# Mutating a minibinder against a HEPN domain protein

The target is a HEPN domain-containing protein from Hyphomicrobiales. The site is mostly helical, mixing alanines and larger nonpolar side chains with polar and charged ones.

Target sequence: MAFGMRRSDLQAMAQAKLDDATILLAHGRFSNAYYLAGYAVELGLKACIAAQVNAETIPDKEFIKKIYSHVFPELIGLAGLAAEFKRRKDENPAFAANWAIVSEWSPDVRYEQRDPMSAQLMLQAIIEPERGVLPWIKTFW

Starting binder, 66 residues: MRKLTREEVKEGFKEIVEIFEEMNLEYLLKKKNVKYLYIYFKAYAKGKGVDVEGISEKEFKDRVFN

Modelled complex:
Amino acid sequence: MAFGMRRSDLQAMAQAKLDDATILLAHGRFSNAYYLAGYAVELGLKACIAAQVNAETIPDKEFIKKIYSHVFPELIGLAGLAAEFKRRKDENPAFAANWAIVSEWSPDVRYEQRDPMSAQLMLQAIIEPERGVLPWIKTFW
Amino acid sequence: MRKLTREEVKEGFKEIVEIFEEMNLEYLLKKKNVKYLYIYFKAYAKGKGVDVEGISEKEFKDRVFN
Repeated sequence: MAFGMRRSDLQAMAQAKLDDATILLAHGRFSNAYYLAGYAVELGLKACIAAQVNAETIPDKEFIKKIYSHVFPELIGLAGLAAEFKRRKDENPAFAANWAIVSEWSPDVRYEQRDPMSAQLMLQAIIEPERGVLPWIKTFW
Repeated sequence: MRKLTREEVKEGFKEIVEIFEEMNLEYLLKKKNVKYLYIYFKAYAKGKGVDVEGISEKEFKDRVFN
């Protein structure tokens, strides 16, 4: 495993990062809230990748290098979810729009000042129960 | 009918307004947030199978807020 962590550890870390982001948002810490919220999505996608790893197969070096990626579309592909992701976007335009907001995230946002609106939209695009990115991820993690 | 008219942009934005109201984010529907609203609009329209590549951020802003 690239992280040396179990699938359930990744799931718990994703939730912890999201809980932290929610607290930070409530206290006006918008840049850090935005940053941790995106990290929660990354950890959730990595849990989905862990779900795909066959214990009877040793991943090659190319696969291992890619799972350290912070690029969400690459992680979706590694998790084997490309078809499900396309289906979800096609059948739910609001999900596709929430994804477009979430996909603006990268680790480089830790060097950026984030306005309150972008942080609030990011959190809702991730957590909203019917159209949010993380609830969708949780159906596969 | 791949290319949107002015009226279709306004109608598409009304759908986005409803979504933002359901998320309790209607206070974000302001001109200063047009970059994020444009991103949302394009992705939403694409999800509905509507081609919006011919609509710039400036045109979107003008059609929605003016």

The binder's first helix sets Phe20 against target Leu121 and pairs Glu22 with target Arg131. The following loop covers target Met117, Gln120 and Gln124, while the second helix lies along the target from Pro93 to Ala100.

All structures and effects here come from comparing computed predictions, with nothing measured. Each mutant alters the incumbent, the best binder so far.

## Tyr27 to Lys, Asn33 to Ser, Tyr36 to Asp, Tyr44 to Arg

These mutations make predicted binding far inferior to the incumbent's. The original residues touch target Gln120, Met117, Ser118, Pro93 and Ala94; the mutant has no reliable placement. Trading three rings for charges probably sacrifices packing.

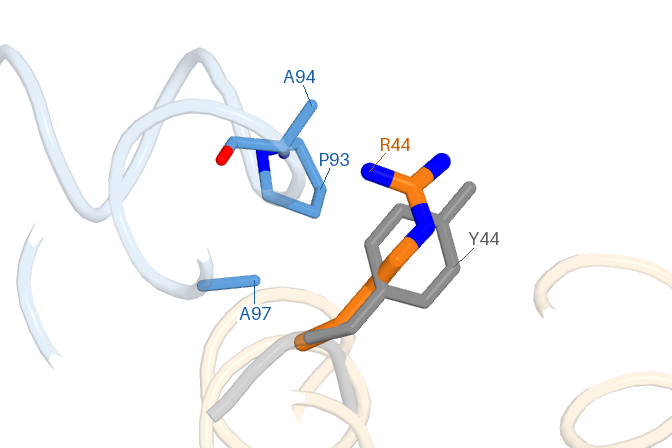
Tyr44 to Arg, overlaid on the earlier pose near target Pro93 and Ala94, with the old side chain gray, the new orange and target residues blue. The close-ups each come from a single predicted structure, whose polar contacts are dashed; the text goes by what most predictions agree on, which may be fewer bonds.

## Ile19 to Trp, Phe20 to Ile, Met23 to Ser, Tyr44 to Met

This mutant is one to drop, with far worse modelled binding. The replaced residues meet target Ala94, Leu121, Glu128 and Pro93. With no dependable new pose, the blame cannot be apportioned.

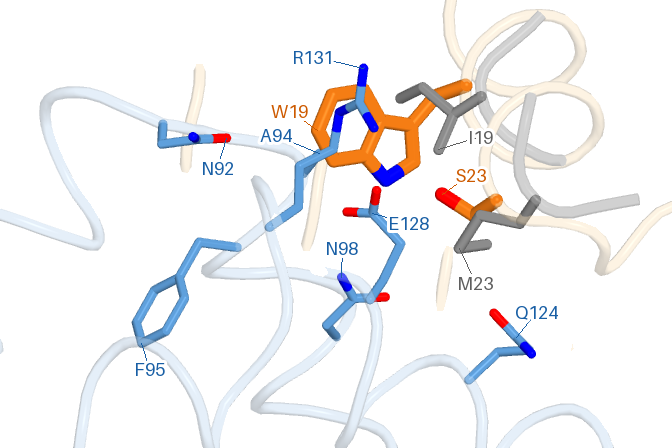
Met23 to Ser and Ile19 to Trp, overlaid on the earlier pose near target Ala94 and Glu128.

## Ala43 to Asp

According to the prediction, Ala43 to Asp binds far worse than the incumbent. Alanine's methyl rests on target Ala97, whereas the mutant finds no clear seat. A carboxylate is probably too large and too costly to bury here.

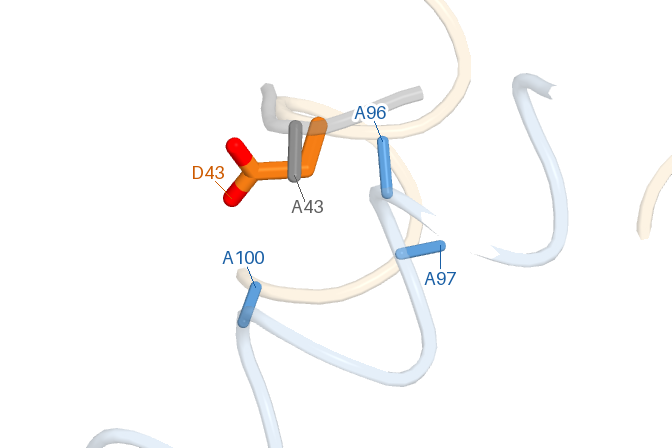
Ala43 to Asp beside target Ala96, Ala97 and Ala100.

## Phe20 to Asn

The bottom line on Phe20 to Asn is much poorer predicted binding. The ring lies against target Leu121, and without it the pose becomes uncertain. A small polar amide presumably cannot replace that hydrophobic contact.

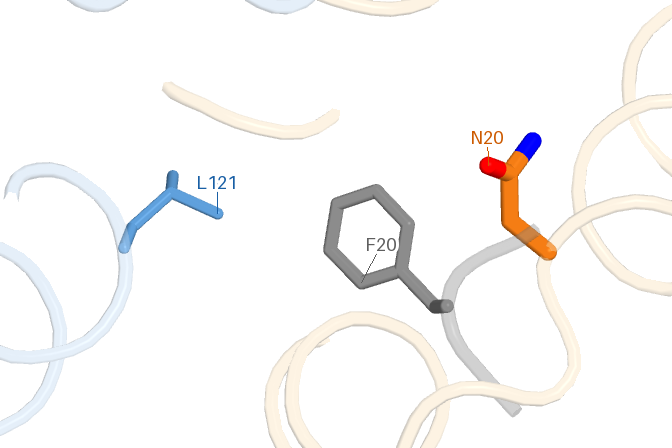
Phe20 to Asn beside target Leu121.

## Phe20 to Asp, Tyr27 to Phe, Asn33 to Thr, Lys48 to Thr

Together these greatly weaken computed binding. Contacts with target Leu121, Gln120, Met117 and Pro93 give way to an unresolved interface. Another polar residue at binder position 20 is a plausible culprit.

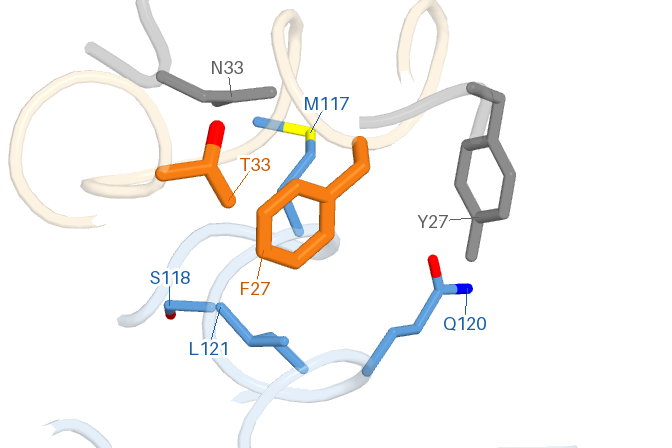
Tyr27 to Phe and Asn33 to Thr, overlaid on the earlier pose near target Met117 and Gln120.

## Ala43 to Ile

Ala43 to Ile is expected to make the binder far inferior. No trustworthy arrangement replaces alanine's contact with target Ala97. Since nonpolar isoleucine fails as aspartate does, size looks like the shared problem.

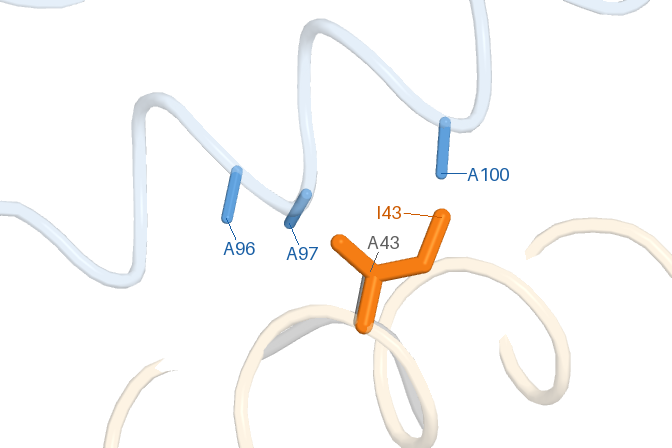
Ala43 to Ile, overlaid on the earlier pose near target Ala97 and Ala100.

## Glu22 to Gln, Leu25 to Ile, Tyr40 to Arg, Lys48 to Glu

This mutant is discarded, its predicted binding far worse. The original residues supply the salt bridge to target Arg131, a hydrogen bond to Asn98, and packing around Gln124, Ala97 and Pro93. The new pose is doubtful, but neutral glutamine cannot preserve a salt bridge.

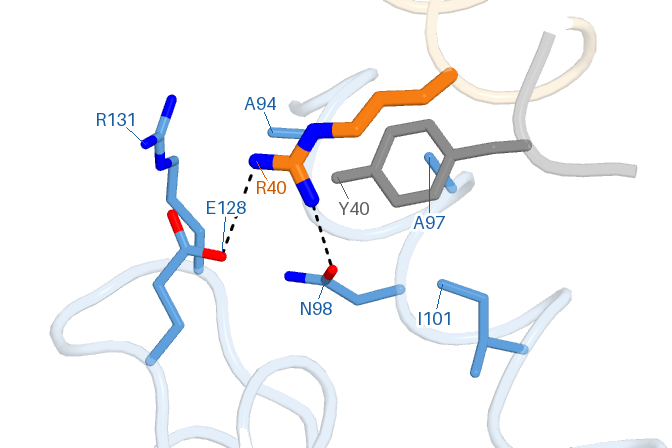
Tyr40 to Arg near target Ala97, Asn98 and Ile101.

## Tyr40 to Phe, Tyr44 to Phe

The prediction has this pair binding worse than the incumbent. Binder Tyr40 hydrogen-bonds to target Asn98, and binder Tyr44 covers target Pro93 and Ala94. Removing both hydroxyls leaves the placement unsure, suggesting that at least one helps in this background.

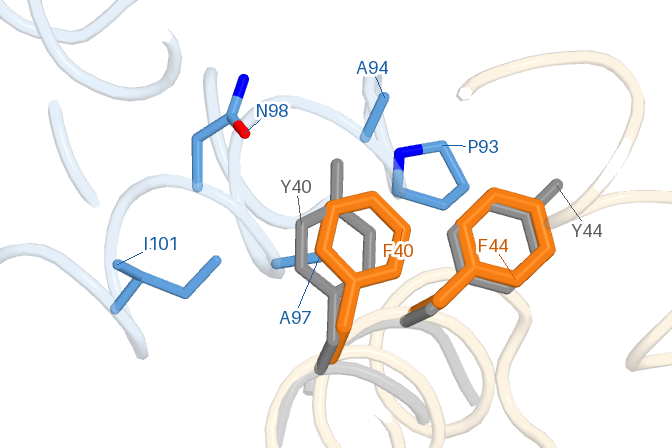
Tyr40 to Phe and Tyr44 to Phe near target Pro93, Ala94 and Asn98.

## Leu28 to Val, Tyr36 to Leu

The verdict is greatly improved predicted binding, and this mutant becomes the incumbent. Val28 retains leucine's contact with target Met117. Leu36 reaches target Met117 as well as Ser118, tyrosine's partner.

Binder Leu25, Tyr27 and Tyr40 also gain contacts with target Gln120, Met117 and Leu121, respectively. Smaller side chains may let the region settle closer, though neither mutation is tested alone.

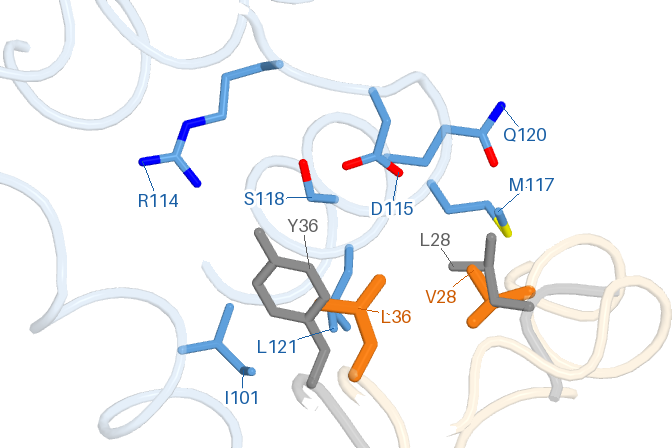
Tyr36 to Leu and Leu28 to Val near target Met117 and Ser118.

## Ala43 to Gly

Ala43 to Gly strengthens modelled binding and is carried forward. Where alanine presses on target Ala97, glycine only grazes it and its neighbors. Binder Ile39 gains target Glu104 and binder Tyr44 gains target Ala97, although some packing and the hydrogen bond to target Asn98 disappear.

Glycine usually costs helix stability, but closer approach may compensate here. That would also explain why both larger replacements fail.

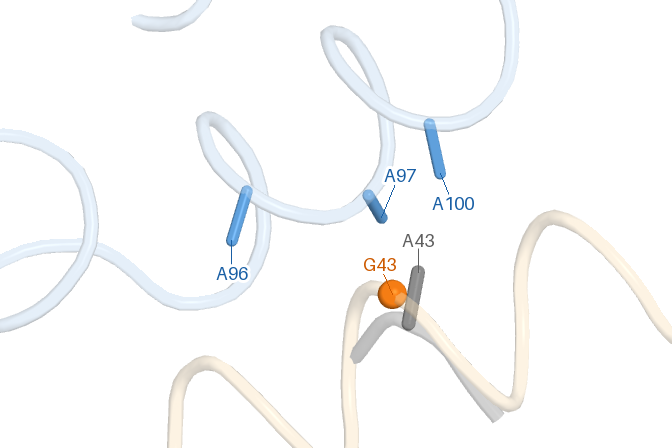
Ala43 to Gly beside target Ala96, Ala97 and Ala100.

## Lys35 to Arg, Tyr38 to Phe, Tyr40 to Phe, Ser56 to Thr

These mutations yield a superior predicted binder, and all are kept. Unlike Lys35, which has no steady partner, Arg35 forms a salt bridge with target Glu104. Phe40 keeps target Ala97 and Ile101 while exchanging Leu121 for Asn98. Binder positions 38 and 56 make no lasting target contact either way.

Arginine's long reach and broad charged group offer a likely explanation, but its contribution is not isolated.

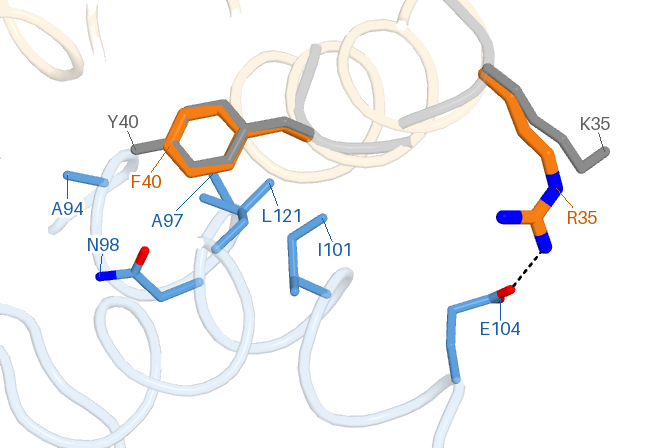
Tyr40 to Phe and Lys35 to Arg near target Ala97, Ile101 and Glu104.

## Tyr27 to Gly, Leu36 to Tyr

This pair is dropped for far worse computed binding. Gly27 loses tyrosine's packing against target Met117 and Gln120, along with the hydrogen bond to Gln120. Tyr36 keeps target Ser118 but swaps Met117 for Asp115. Both mutations withdraw from the methionine, suggesting it is a hydrophobic anchor.

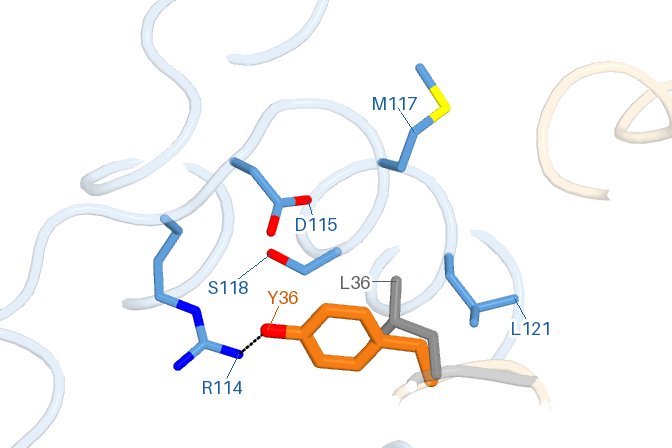
Leu36 to Tyr near target Asp115, Met117 and Ser118.

## Leu36 to Ala, Phe40 to Leu, Tyr44 to His, Lys48 to Arg

By the prediction, this mutant binds far worse. The incumbent's residues span the target from Met117 across Ala97 to Pro93, while their replacements give no convincing complex. Shrinking three packing residues probably leaves gaps.

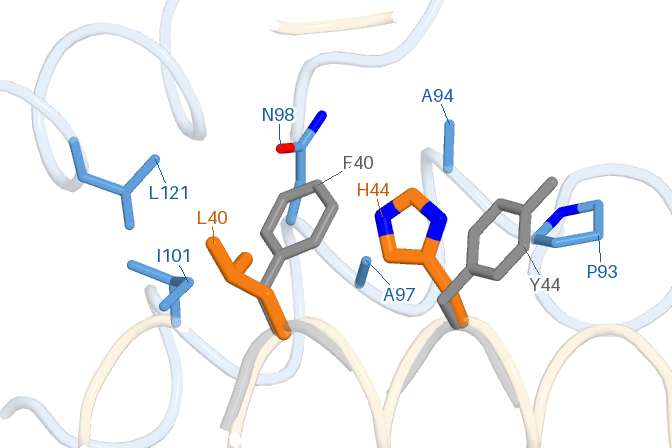
Phe40 to Leu and Tyr44 to His, overlaid on the earlier pose near target Pro93, Ala97 and Ile101.

## Ile19 to Val, Gly47 to Ala

The upshot is essentially unchanged predicted binding, so the incumbent stays. Val19 and Ala47 turn glancing contacts into packing on target Ala94 and Pro93, respectively. Meanwhile binder Leu25 loses target Leu121, and binder Arg35 nears the like-charged target Arg114, perhaps cancelling the gains.

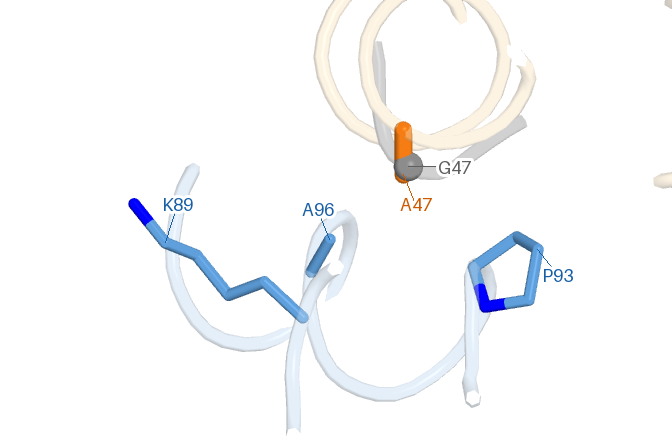
Gly47 to Ala beside target Lys89, Pro93 and Ala96.

## Ile39 to Val, Phe40 to Leu

These conservative mutations sharply weaken expected binding. Ile39 and Phe40 together cover target Ala97, Asn98, Ala100, Ile101 and Glu104, and the trimmed mutant cannot be placed reliably. Hydrophobicity apparently needs matching volume and shape.

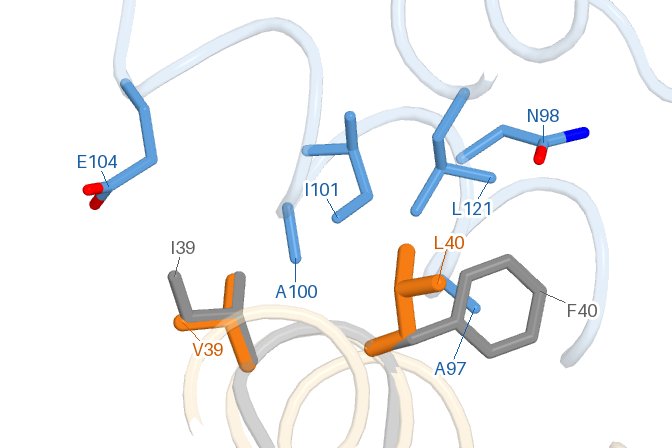
Phe40 to Leu and Ile39 to Val, overlaid on the earlier pose near target Ala97, Ala100 and Ile101.

## Ile39 to Leu, Gly47 to Gln

This pair leaves modelled binding far inferior, with no settled pose. Leucine branches differently from the isoleucine that fits target Ala100, Ile101 and Glu104. Glutamine adds bulk where glycine skims target Pro93. Either could spoil the fit.

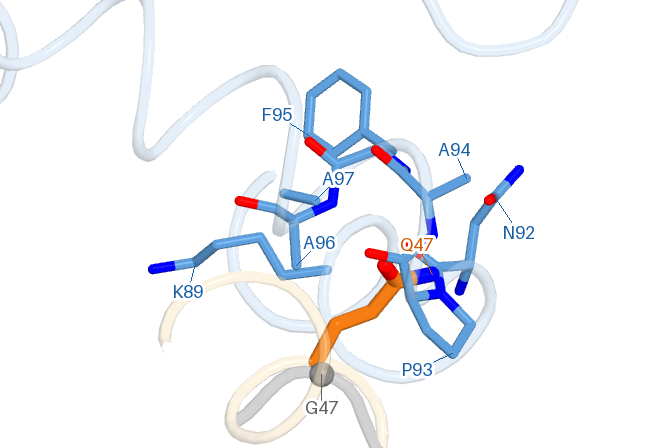
Gly47 to Gln, overlaid on the earlier pose near target Lys89, Pro93 and Ala96.

## Arg63 to Ile

Arg63 to Ile brings no real gain or loss in predicted binding and is not kept. Neither side chain, on the binder's third helix, steadily touches the target, which likely explains the indifference.

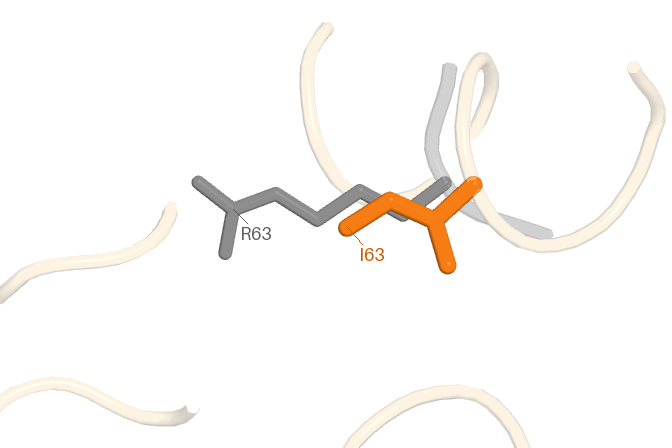
Arg63 to Ile, with no target residue close enough to draw.

## Phe20 to Trp, Tyr27 to His

According to the prediction, this mutant binds worse. Trp20 still meets target Leu121. His27 retains target Met117 and the hydrogen bond to Gln120, but loses packing against that glutamine. Elsewhere, binder Met23 gains a backbone hydrogen bond to target Gln124, while binder Arg35 approaches target Arg114. These mixed changes do not clearly explain the decline.

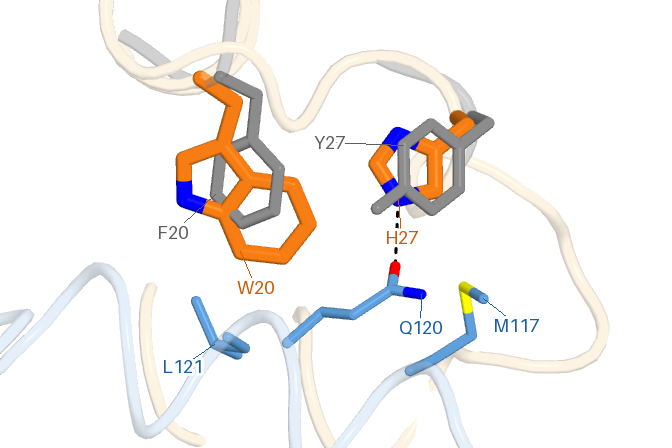
Tyr27 to His and Phe20 to Trp near target Met117, Gln120 and Leu121.

## Glu26 to Pro, Gly47 to Ala, Val50 to Phe, Gly54 to Lys

The bottom line is improved predicted binding, and all are carried forward. Ala47 rests on target Pro93, which glycine only brushes, while binder Val28 loses target Met117. The three mutated loop positions lack steady target contacts before and after.

Ala47 brings no net gain when paired with Val19, so it cannot simply take the credit. The loop mutations may help indirectly, perhaps through stiffening by proline.

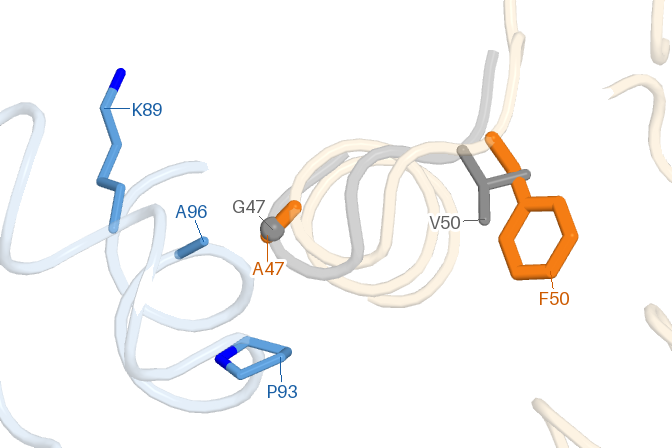
Gly47 to Ala and Val50 to Phe, with target Lys89, Pro93 and Ala96.

## What this target wants

That last mutant is the best overall, predicted to bind far better than the start.

Final sequence: MRKLTREEVKEGFKEIVEIFEEMNLPYVLKKKNVRLLFIFFKGYAKAKGFDVEKITEKEFKDRVFN

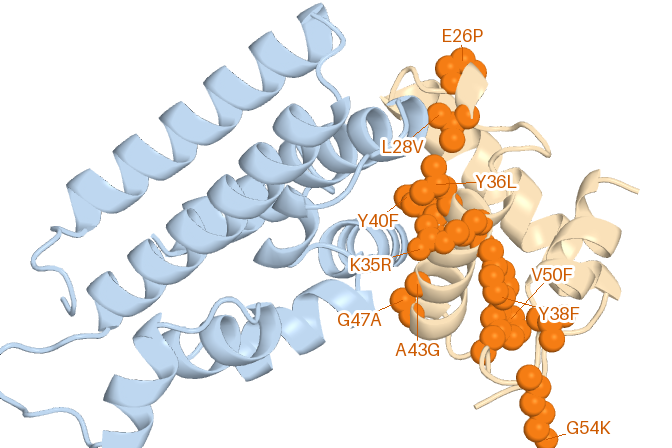
The final complex, with the target pale blue, the binder pale orange and side chains that differ from the start as orange spheres.

The predictions favor a second helix that fits closely against the target's alanine-rich surface. Binder Ile39, Phe40 and Tyr44 supply the bulk, with Lys48 beside target Pro93. Binder position 43 does best with glycine, and position 47 accommodates glycine or alanine.

Around target Met117, Gln120 and Leu121, they favor binder Phe20, leucine at 36, and a hydrogen-bonding ring such as tyrosine at 27. Binder Glu22 and Arg35 add charges complementary to target Arg131 and Glu104.

The clearest things to avoid are enlarging binder position 43 and putting a small polar residue at 20. Combined mutations also argue, less directly, against smaller aliphatic residues at 39 and 40, and against replacing interface rings with charges.